# Shaping a minibinder for a fungal CENP-V/GFA domain

A lysine on one of the target's loops stands out: it draws acidic side chains from the binder, close beside a patch of aromatic residues. The target is a CENP-V/GFA domain-containing protein from Aspergillaceae, and the binder is a helical miniprotein of 64 residues.

Target: MPYTGRCNCTSISITLPAQPERSVACHCLNCKKAGGGSFSINYFINQDDMTIEDPSQAMKIYHDPNTSSGNKIQRHFCSSCGSPLFTLSPKVPGKAYLKAALFDSVSKPESVFFGDKQEEWVSISTA

Starting binder: SSNLSRAEMREELKLVLPHDLEDEDEMYIVMYLIELLRNGEPLTEEQREDAERFIDRYRRRQRQ

Structure prediction before any mutation:
């Protein structure tokens, strides 16, 4: 069953063949700044599984050099509404870190990373 | 720098993953390396060097 998410203004949609069974929660500071939340929920998936519809060509890329390795990761976002969409890494070819918040139903995380940066008032139940 | 087998490298990287990462980029690199090792896929020279660097850094932080 296809699983479709949209940016806030709905100009961009991303469809997967099925909802992933599990997600990944991340409390790193980069994720908090990029998404504006106290943590992020992502799907670590194959790029080839994403069907992207962007008829207005609203998707833009921020080439983010602010990594410990100097590796420039590619943060894709909607330039019309600011919604973060997914991130690609040159060191992780063929994969994408897809923002689960684009979807109405979000899979439970199997893992929580950077828990030492998790706010004290946040609790996450895992699958 | 170390002469780890693929199975040893995979197990060491699993120890790195929860504790010794600097940012989101390193997290996904390590996750990807573990996936490649699990699937029996070859590592490039750069990927092997990255894996060894992560493991060596973790071991240094654990040494007594």
């Amino acid at each position: 069953m296809p699983y479709t998410g949209r940016c806030n203004c709905t100009s961009i949609s991303i469809t997967l063949p099925a909802q992933p069974e599990r997600s990944v929660a991340c409390h790193c500071l980069n994720c908090k700044k990029a998404g504006g939340g106290s943590f992020s929920i992502n799907y670590f998936i194959n790029q080839d599984d994403m069907t992207i519809e962007d008829p207005s060509q609203a998707m833009k890329i921020y080439h983010d050099p602010n990594t410990s390795s100097g590796n420039k990761i590619q943060r894709h976002f909607c330039s019309s509404c600011g919604s973060p969409l997914f991130t690609l890494s040159p060191k992780v070819p063929g994969k994408a870190y897809l923002k689960a918040a684009l979807f109405d139903s979000v899979s439970k995380p199997e893992s929580v990373f950077f828990g030492d940066k998790q706010e004290e008032w946040v609790s996450i139940s895992t699958a | 720098s170390s002469n780890l087998s693929r199975a040893e490298m995979r197990e060491e990287l699993k120890l790195v993953l929860p504790h010794d990462l600097e940012d989101e980029d390193e997290m996904y690199i390590v996750m990807y390396l573990i996936e490649l090792l699990r699937n029996g896929e070859p590592l490039t020279e750069e990927q092997r060097e990255d894996a060894e660097r992560f493991i060596d850094r973790y071991r240094r932080r654990q040494r007594q």

Every structure and outcome here is predicted, and no binding has been measured. Each design alters the running best, initially the starting binder. Replacements are always in the binder, and the residues they touch belong to the target.

## The second helix and the aromatic patch

Design 1 is L21F/M27Q/Y32R. Leu21 touches Phe114, Met27 touches Cys26, Phe113 and Phe114, and Tyr32 lies against Phe44, Val92, Pro93 and Lys95. Is this variant a stronger binder than the running best?

Result: No, it is predicted to be weaker. Phe21 adds Phe113, but Gln27 loses Cys26, and Arg32 packs only against Val92. Its positive charge near Lys95 may contribute.

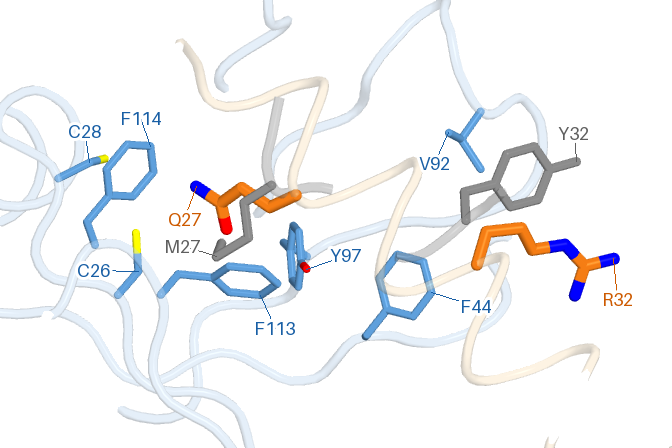
Y32R and M27Q near Phe44, Val92 and Phe113, with old side chains gray, new ones orange and target residues blue. Only one of the repeated predictions is pictured each time, with dashes for its possible hydrogen bonds; the discussion ignores those that don't recur across predictions.

Design 2 is Y28W/E41I. Tyr28 rests on Phe44 and Tyr97, while Glu41 has no lasting contact. What happens to binding?

Result: It likely goes up, and this becomes the running best. Trp28 also reaches Val24 and Asn42, so its broader ring may help, though Ile41 could matter without touching the target.

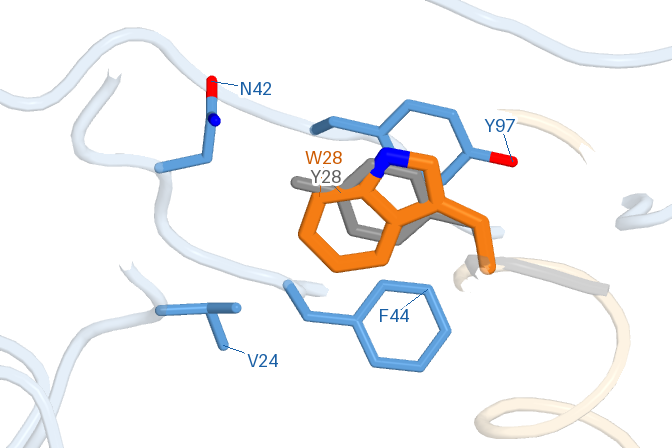
Y28W beside Val24, Asn42, Phe44 and Tyr97.

Design 3 is W28V/D50W. Trp28 spans Val24, Asn42, Phe44 and Tyr97, and Asp50 forms a salt bridge with Lys91. Does the pair help or hurt?

Result: It hurts in the prediction. Val28 gains Val92 but loses Val24 and Asn42, and Trp50 trades the bridge for contact with Ser69. Either loss could be responsible.

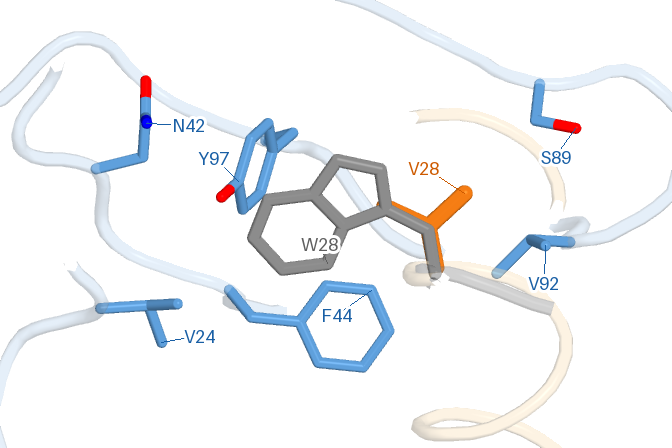
W28V among Phe44, Val92 and Tyr97.

Design 4 is E24Y/E26Q/Y32V. Glu24 touches Cys31 and pairs with Arg75, Glu26 hydrogen-bonds to Ser68, and Tyr32 now also bonds to Pro93's backbone. Does the variant hold on more tightly?

Result: Seemingly not; its predicted grip loosens greatly. No reliable placement emerges, so new contacts cannot be read. Removing a charge pair and a ring together may be too costly.

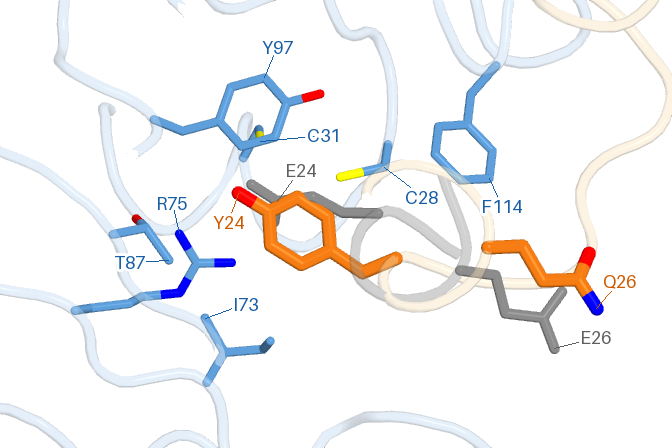
E24Y and E26Q, with Cys31, Ile73 and Arg75.

Design 5 is M27V/Y32V. Met27 reaches Cys26, Phe113 and Phe114, and Tyr32 covers Phe44 and the stretch around Pro93. Is this a stronger binder?

Result: No, it is predicted to be far weaker, again with an uncertain placement. Valine is short and favors helices less, which could matter at either position.

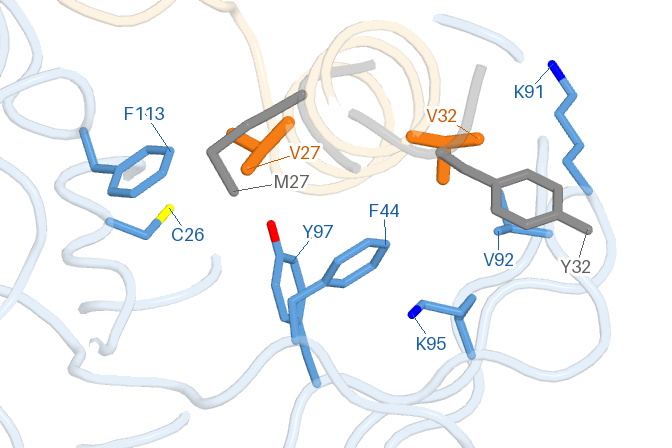
Y32V and M27V, with Cys26, Phe44, Val92 and Phe113.

Design 6 is W28I/M31V. Trp28 sits across Phe44 and Tyr97, and Met31 touches Phe44 and Phe113. What happens to binding?

Result: It likely falls sharply. Val31 keeps its partners, but Ile28 touches only Val92 and Tyr97, and the binder's Tyr32 leaves Pro93. Smaller, branched side chains probably cover this patch poorly.

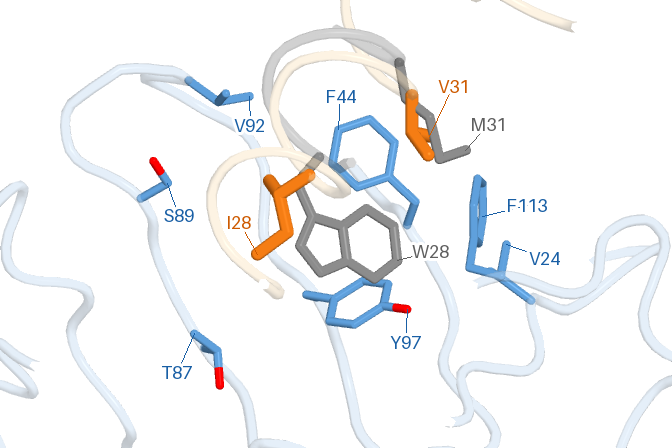
W28I and M31V near Phe44, Tyr97 and Phe113.

Design 7 is E12M/L21V/W28Y. Glu12 has no lasting contact, Leu21 touches Phe114, and Trp28 packs against Val24, Asn42, Phe44 and Tyr97. Do these replacements help or hurt?

Result: They help in the prediction, and all carry forward. Met12 stays clear of the target and Val21 keeps Phe114. The restored Tyr28 keeps Phe44 and Tyr97 and now hydrogen-bonds to Asn42, a plausible gain that cannot be separated from the other changes.

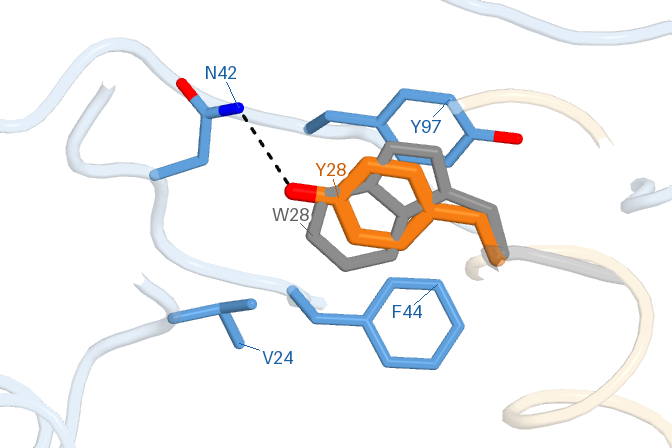
W28Y beside Asn42, Phe44 and Tyr97.

## The binder's first loop and the ring near Pro93

Design 8 is D23Y/Y32F. Asp23 hydrogen-bonds to Ser68's backbone, and Tyr32 to Pro93's. Does the variant hold on more tightly?

Result: Seemingly not; its modelled grip loosens. Phe32 keeps the ring's packing without the bond. Tyr23 only leans on Thr67 and Ser68, and the binder's Asp25 leaves Asn71, so disturbed polar contacts may be the cost.

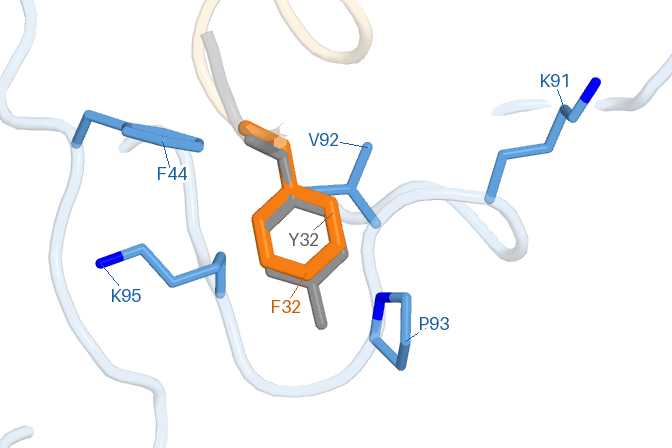
Y32F among Phe44, Val92, Pro93 and Lys95.

Design 9 is E22F/Y32R/D50Q. Glu22 touches Ser68, Tyr32 covers Phe44 and Pro93, and Asp50 pairs with Lys91. Is this a stronger binder?

Result: No, it is predicted to be much weaker. Phe22 and Gln50 make no lasting contact, and Arg32 retains only Val92. The lost ring and salt bridge are both plausible causes.

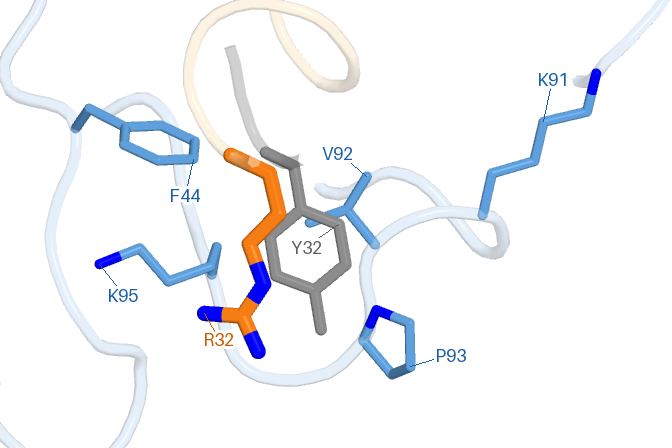
Y32R near Phe44, Val92 and Lys95.

Design 10 is L17W/E22H. Leu17, in the first helix, touches Phe113, and Glu22 touches Ser68. What happens to binding?

Result: It likely drops a long way. Trp17 adds Ser111, while His22 just grazes Ser68 and Phe114. The binder's Tyr28 loses its bond to Asn42, suggesting that changes at this edge unsettle the center.

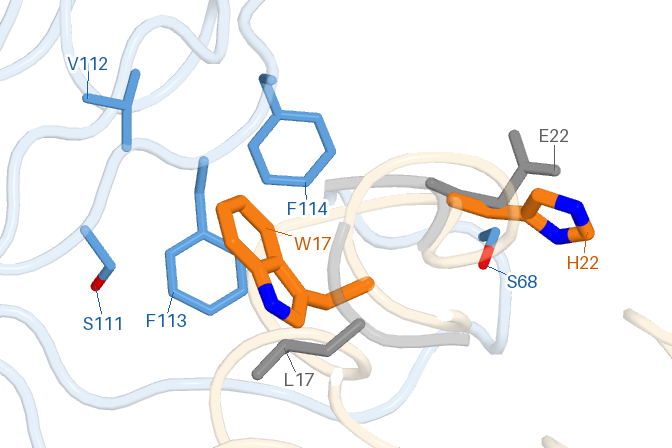
L17W and E22H near Ser68, Ser111 and Phe113.

Design 11 is V21P/Y32F. Val21 touches Phe114, and Tyr32 packs around Pro93 while bonding to its backbone. Does the pair help or hurt?

Result: It is predicted to help and becomes the running best. Phe32 preserves the packing, so the hydroxyl looks dispensable. Pro21 only brushes Phe114 but may stiffen the loop. The contrast with design 8 casts suspicion on D23Y, without proving it.

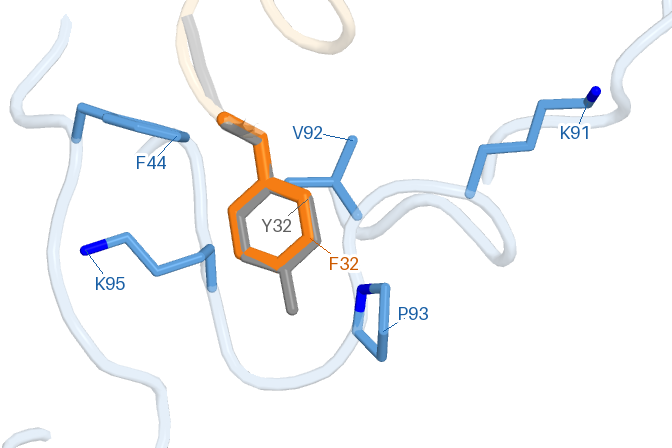
Y32F against Phe44, Val92, Pro93 and Lys95.

Design 12 is D20A/Y28W. Asp20 has no lasting contact, and Tyr28 bonds to Asn42 while resting on Phe44 and Tyr97. Does the variant hold on more tightly?

Result: Seemingly not; its predicted grip is far looser. Ala20 remains out of contact. Unlike in design 2, Trp28 lies toward Thr87, bonding to it, and the binder's Phe32 leaves Pro93. Tryptophan's fit may depend on its neighbors, or Asp20 may support the loop.

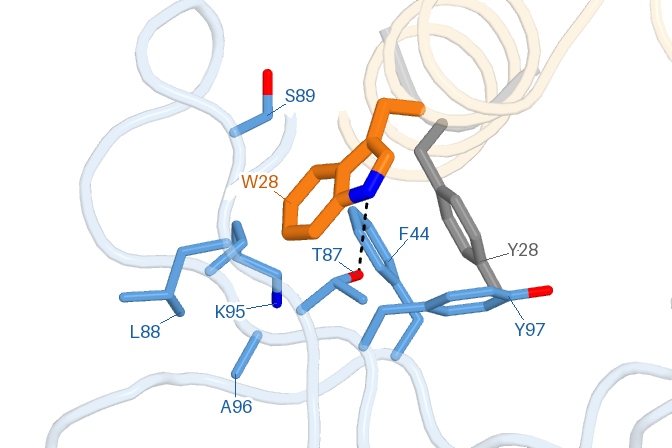
Y28W among Phe44, Thr87, Ser89 and Tyr97.

## The charged rim and the start of the second helix

Design 13 is V30T/R53E. Val30 has no lasting target contact, and Arg53 sits near the similarly charged Lys91. Is this a stronger binder?

Result: No, it is predicted to be far weaker. Neither new residue engages the target, so the charge reversal earns no salt bridge. The binder's Phe32 leaves Phe44, but the contacts offer no clear cause.

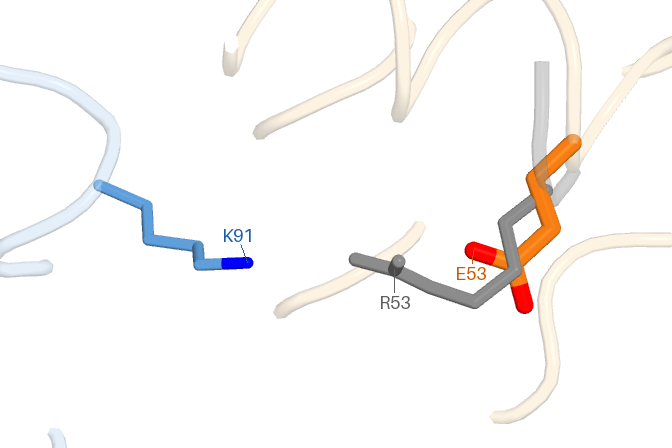
R53E near Lys91.

Design 14 is E24K/D25N. Glu24 touches Cys28 and Cys31 and pairs with Arg75. Asp25 packs against Thr67 and Ile73 and bonds to Asn71. What happens to binding?

Result: It likely goes down steeply. The binder shifts, with Lys24 pairing with Asp64 and Asn25 bonding to Ser89 and Asn71's backbone. Repulsion between Lys24 and the target's Arg75 may contribute.

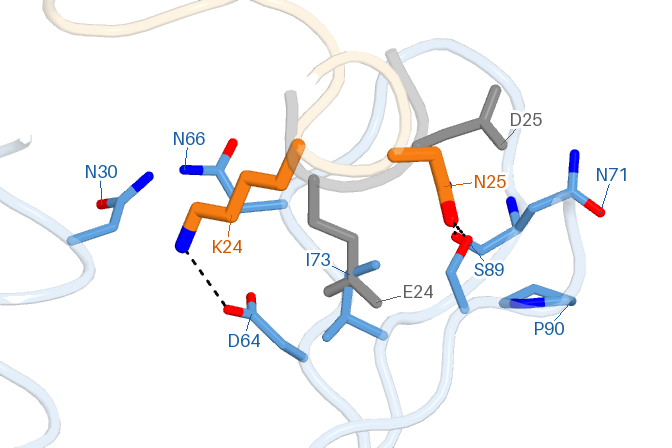
E24K and D25N near Asp64, Asn71 and Ser89, with the old binder laid onto the new pose.

Design 15 is P21S/M27Y. Pro21 skims Phe114, and Met27 touches Cys26, Phe113 and Phe114. Does the pair help or hurt?

Result: It hurts badly in the prediction. Ser21 loses contact. Tyr27 adds Val24 and bonds to the backbones of Ala25 and Phe113, but gives up Phe114. A rigid ring may fit less well than methionine, or the loop may miss its proline.

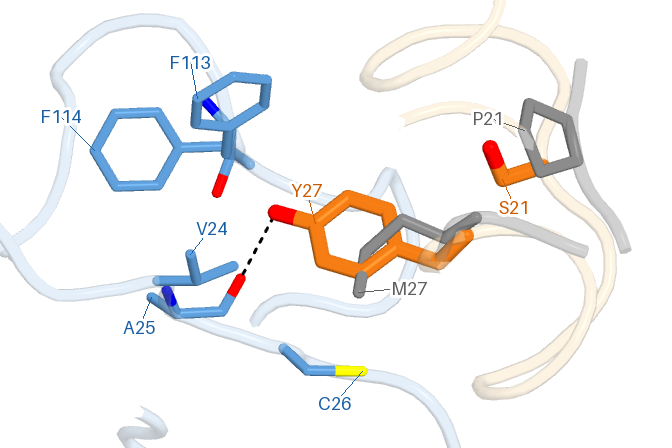
M27Y and P21S near Ala25, Cys26, Phe113 and Phe114.

Design 16 is E24Y/Y28M. Glu24 pairs with Arg75, and Tyr28 engages Asn42, Phe44 and Tyr97. Does the variant hold on more tightly?

Result: Seemingly not; its computed grip loosens greatly. Tyr24 packs widely, including against Arg75, but cannot form a salt bridge. Met28 touches Thr87, Ser89 and Tyr97, leaving Asn42 and Phe44. Extra packing apparently cannot repay those losses.

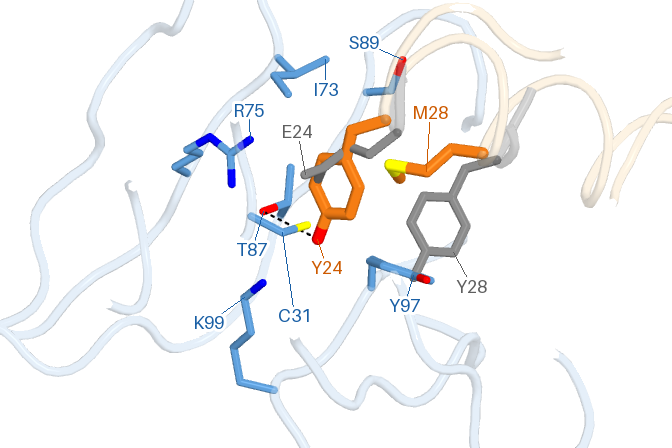
E24Y and Y28M near Arg75, Thr87 and Tyr97.

Design 17 is R6P/P21V/D25L. Arg6 has no lasting contact, Pro21 skims Phe114, and Asp25 bonds to Asn71. Is this a stronger binder?

Result: No, it is predicted to be weaker. Val21 packs against Phe114, and Leu25 keeps Thr67, Asn71 and Ile73 without the hydrogen bond. That loss may matter, as may Pro6 disturbing the first helix.

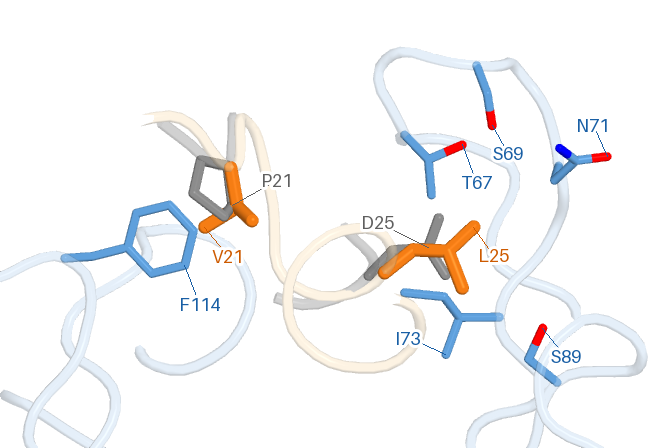
D25L and P21V near Thr67, Asn71, Ile73 and Phe114.

## The whole interface

The best overall is design 11, which differs from the start by E12M/L21P/Y32F/E41I. It has a confidently modelled interface and is predicted to bind far better than the starting binder.

Best binder: SSNLSRAEMREMLKLVLPHDPEDEDEMYIVMFLIELLRNGIPLTEEQREDAERFIDRYRRRQRQ

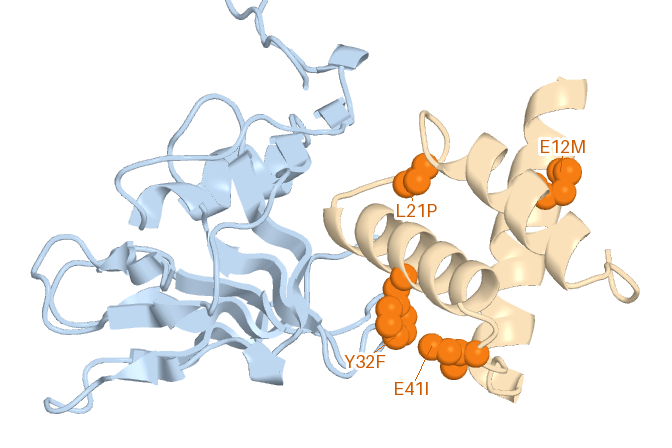
The final complex, with the target pale blue, the binder pale orange and side chains that differ from the start as orange spheres.

Because replacements came in groups, individual preferences are inferences. The predictions favor a second helix with aromatic rings at binder positions 28 and 32, flanking the target's Phe44. Tyrosine at 28 can also bond to Asn42, whereas tryptophan gives mixed results, and phenylalanine suffices at 32. The binder's Leu17, Met27 and Met31 supply nonpolar cover for Phe113 and its neighbors.

Around that core, the predictions favor acidic binder residues: Glu24 for Arg75, Asp25 for Asn71, Asp23 and Glu26 for Ser68, Glu35 for Lys95, and Glu46 and Asp50 for Lys91. They disfavor designs with valine or arginine at 32, nonaromatic residues at 28, extra bulk at 17 or 27, or loss of the acid at 24.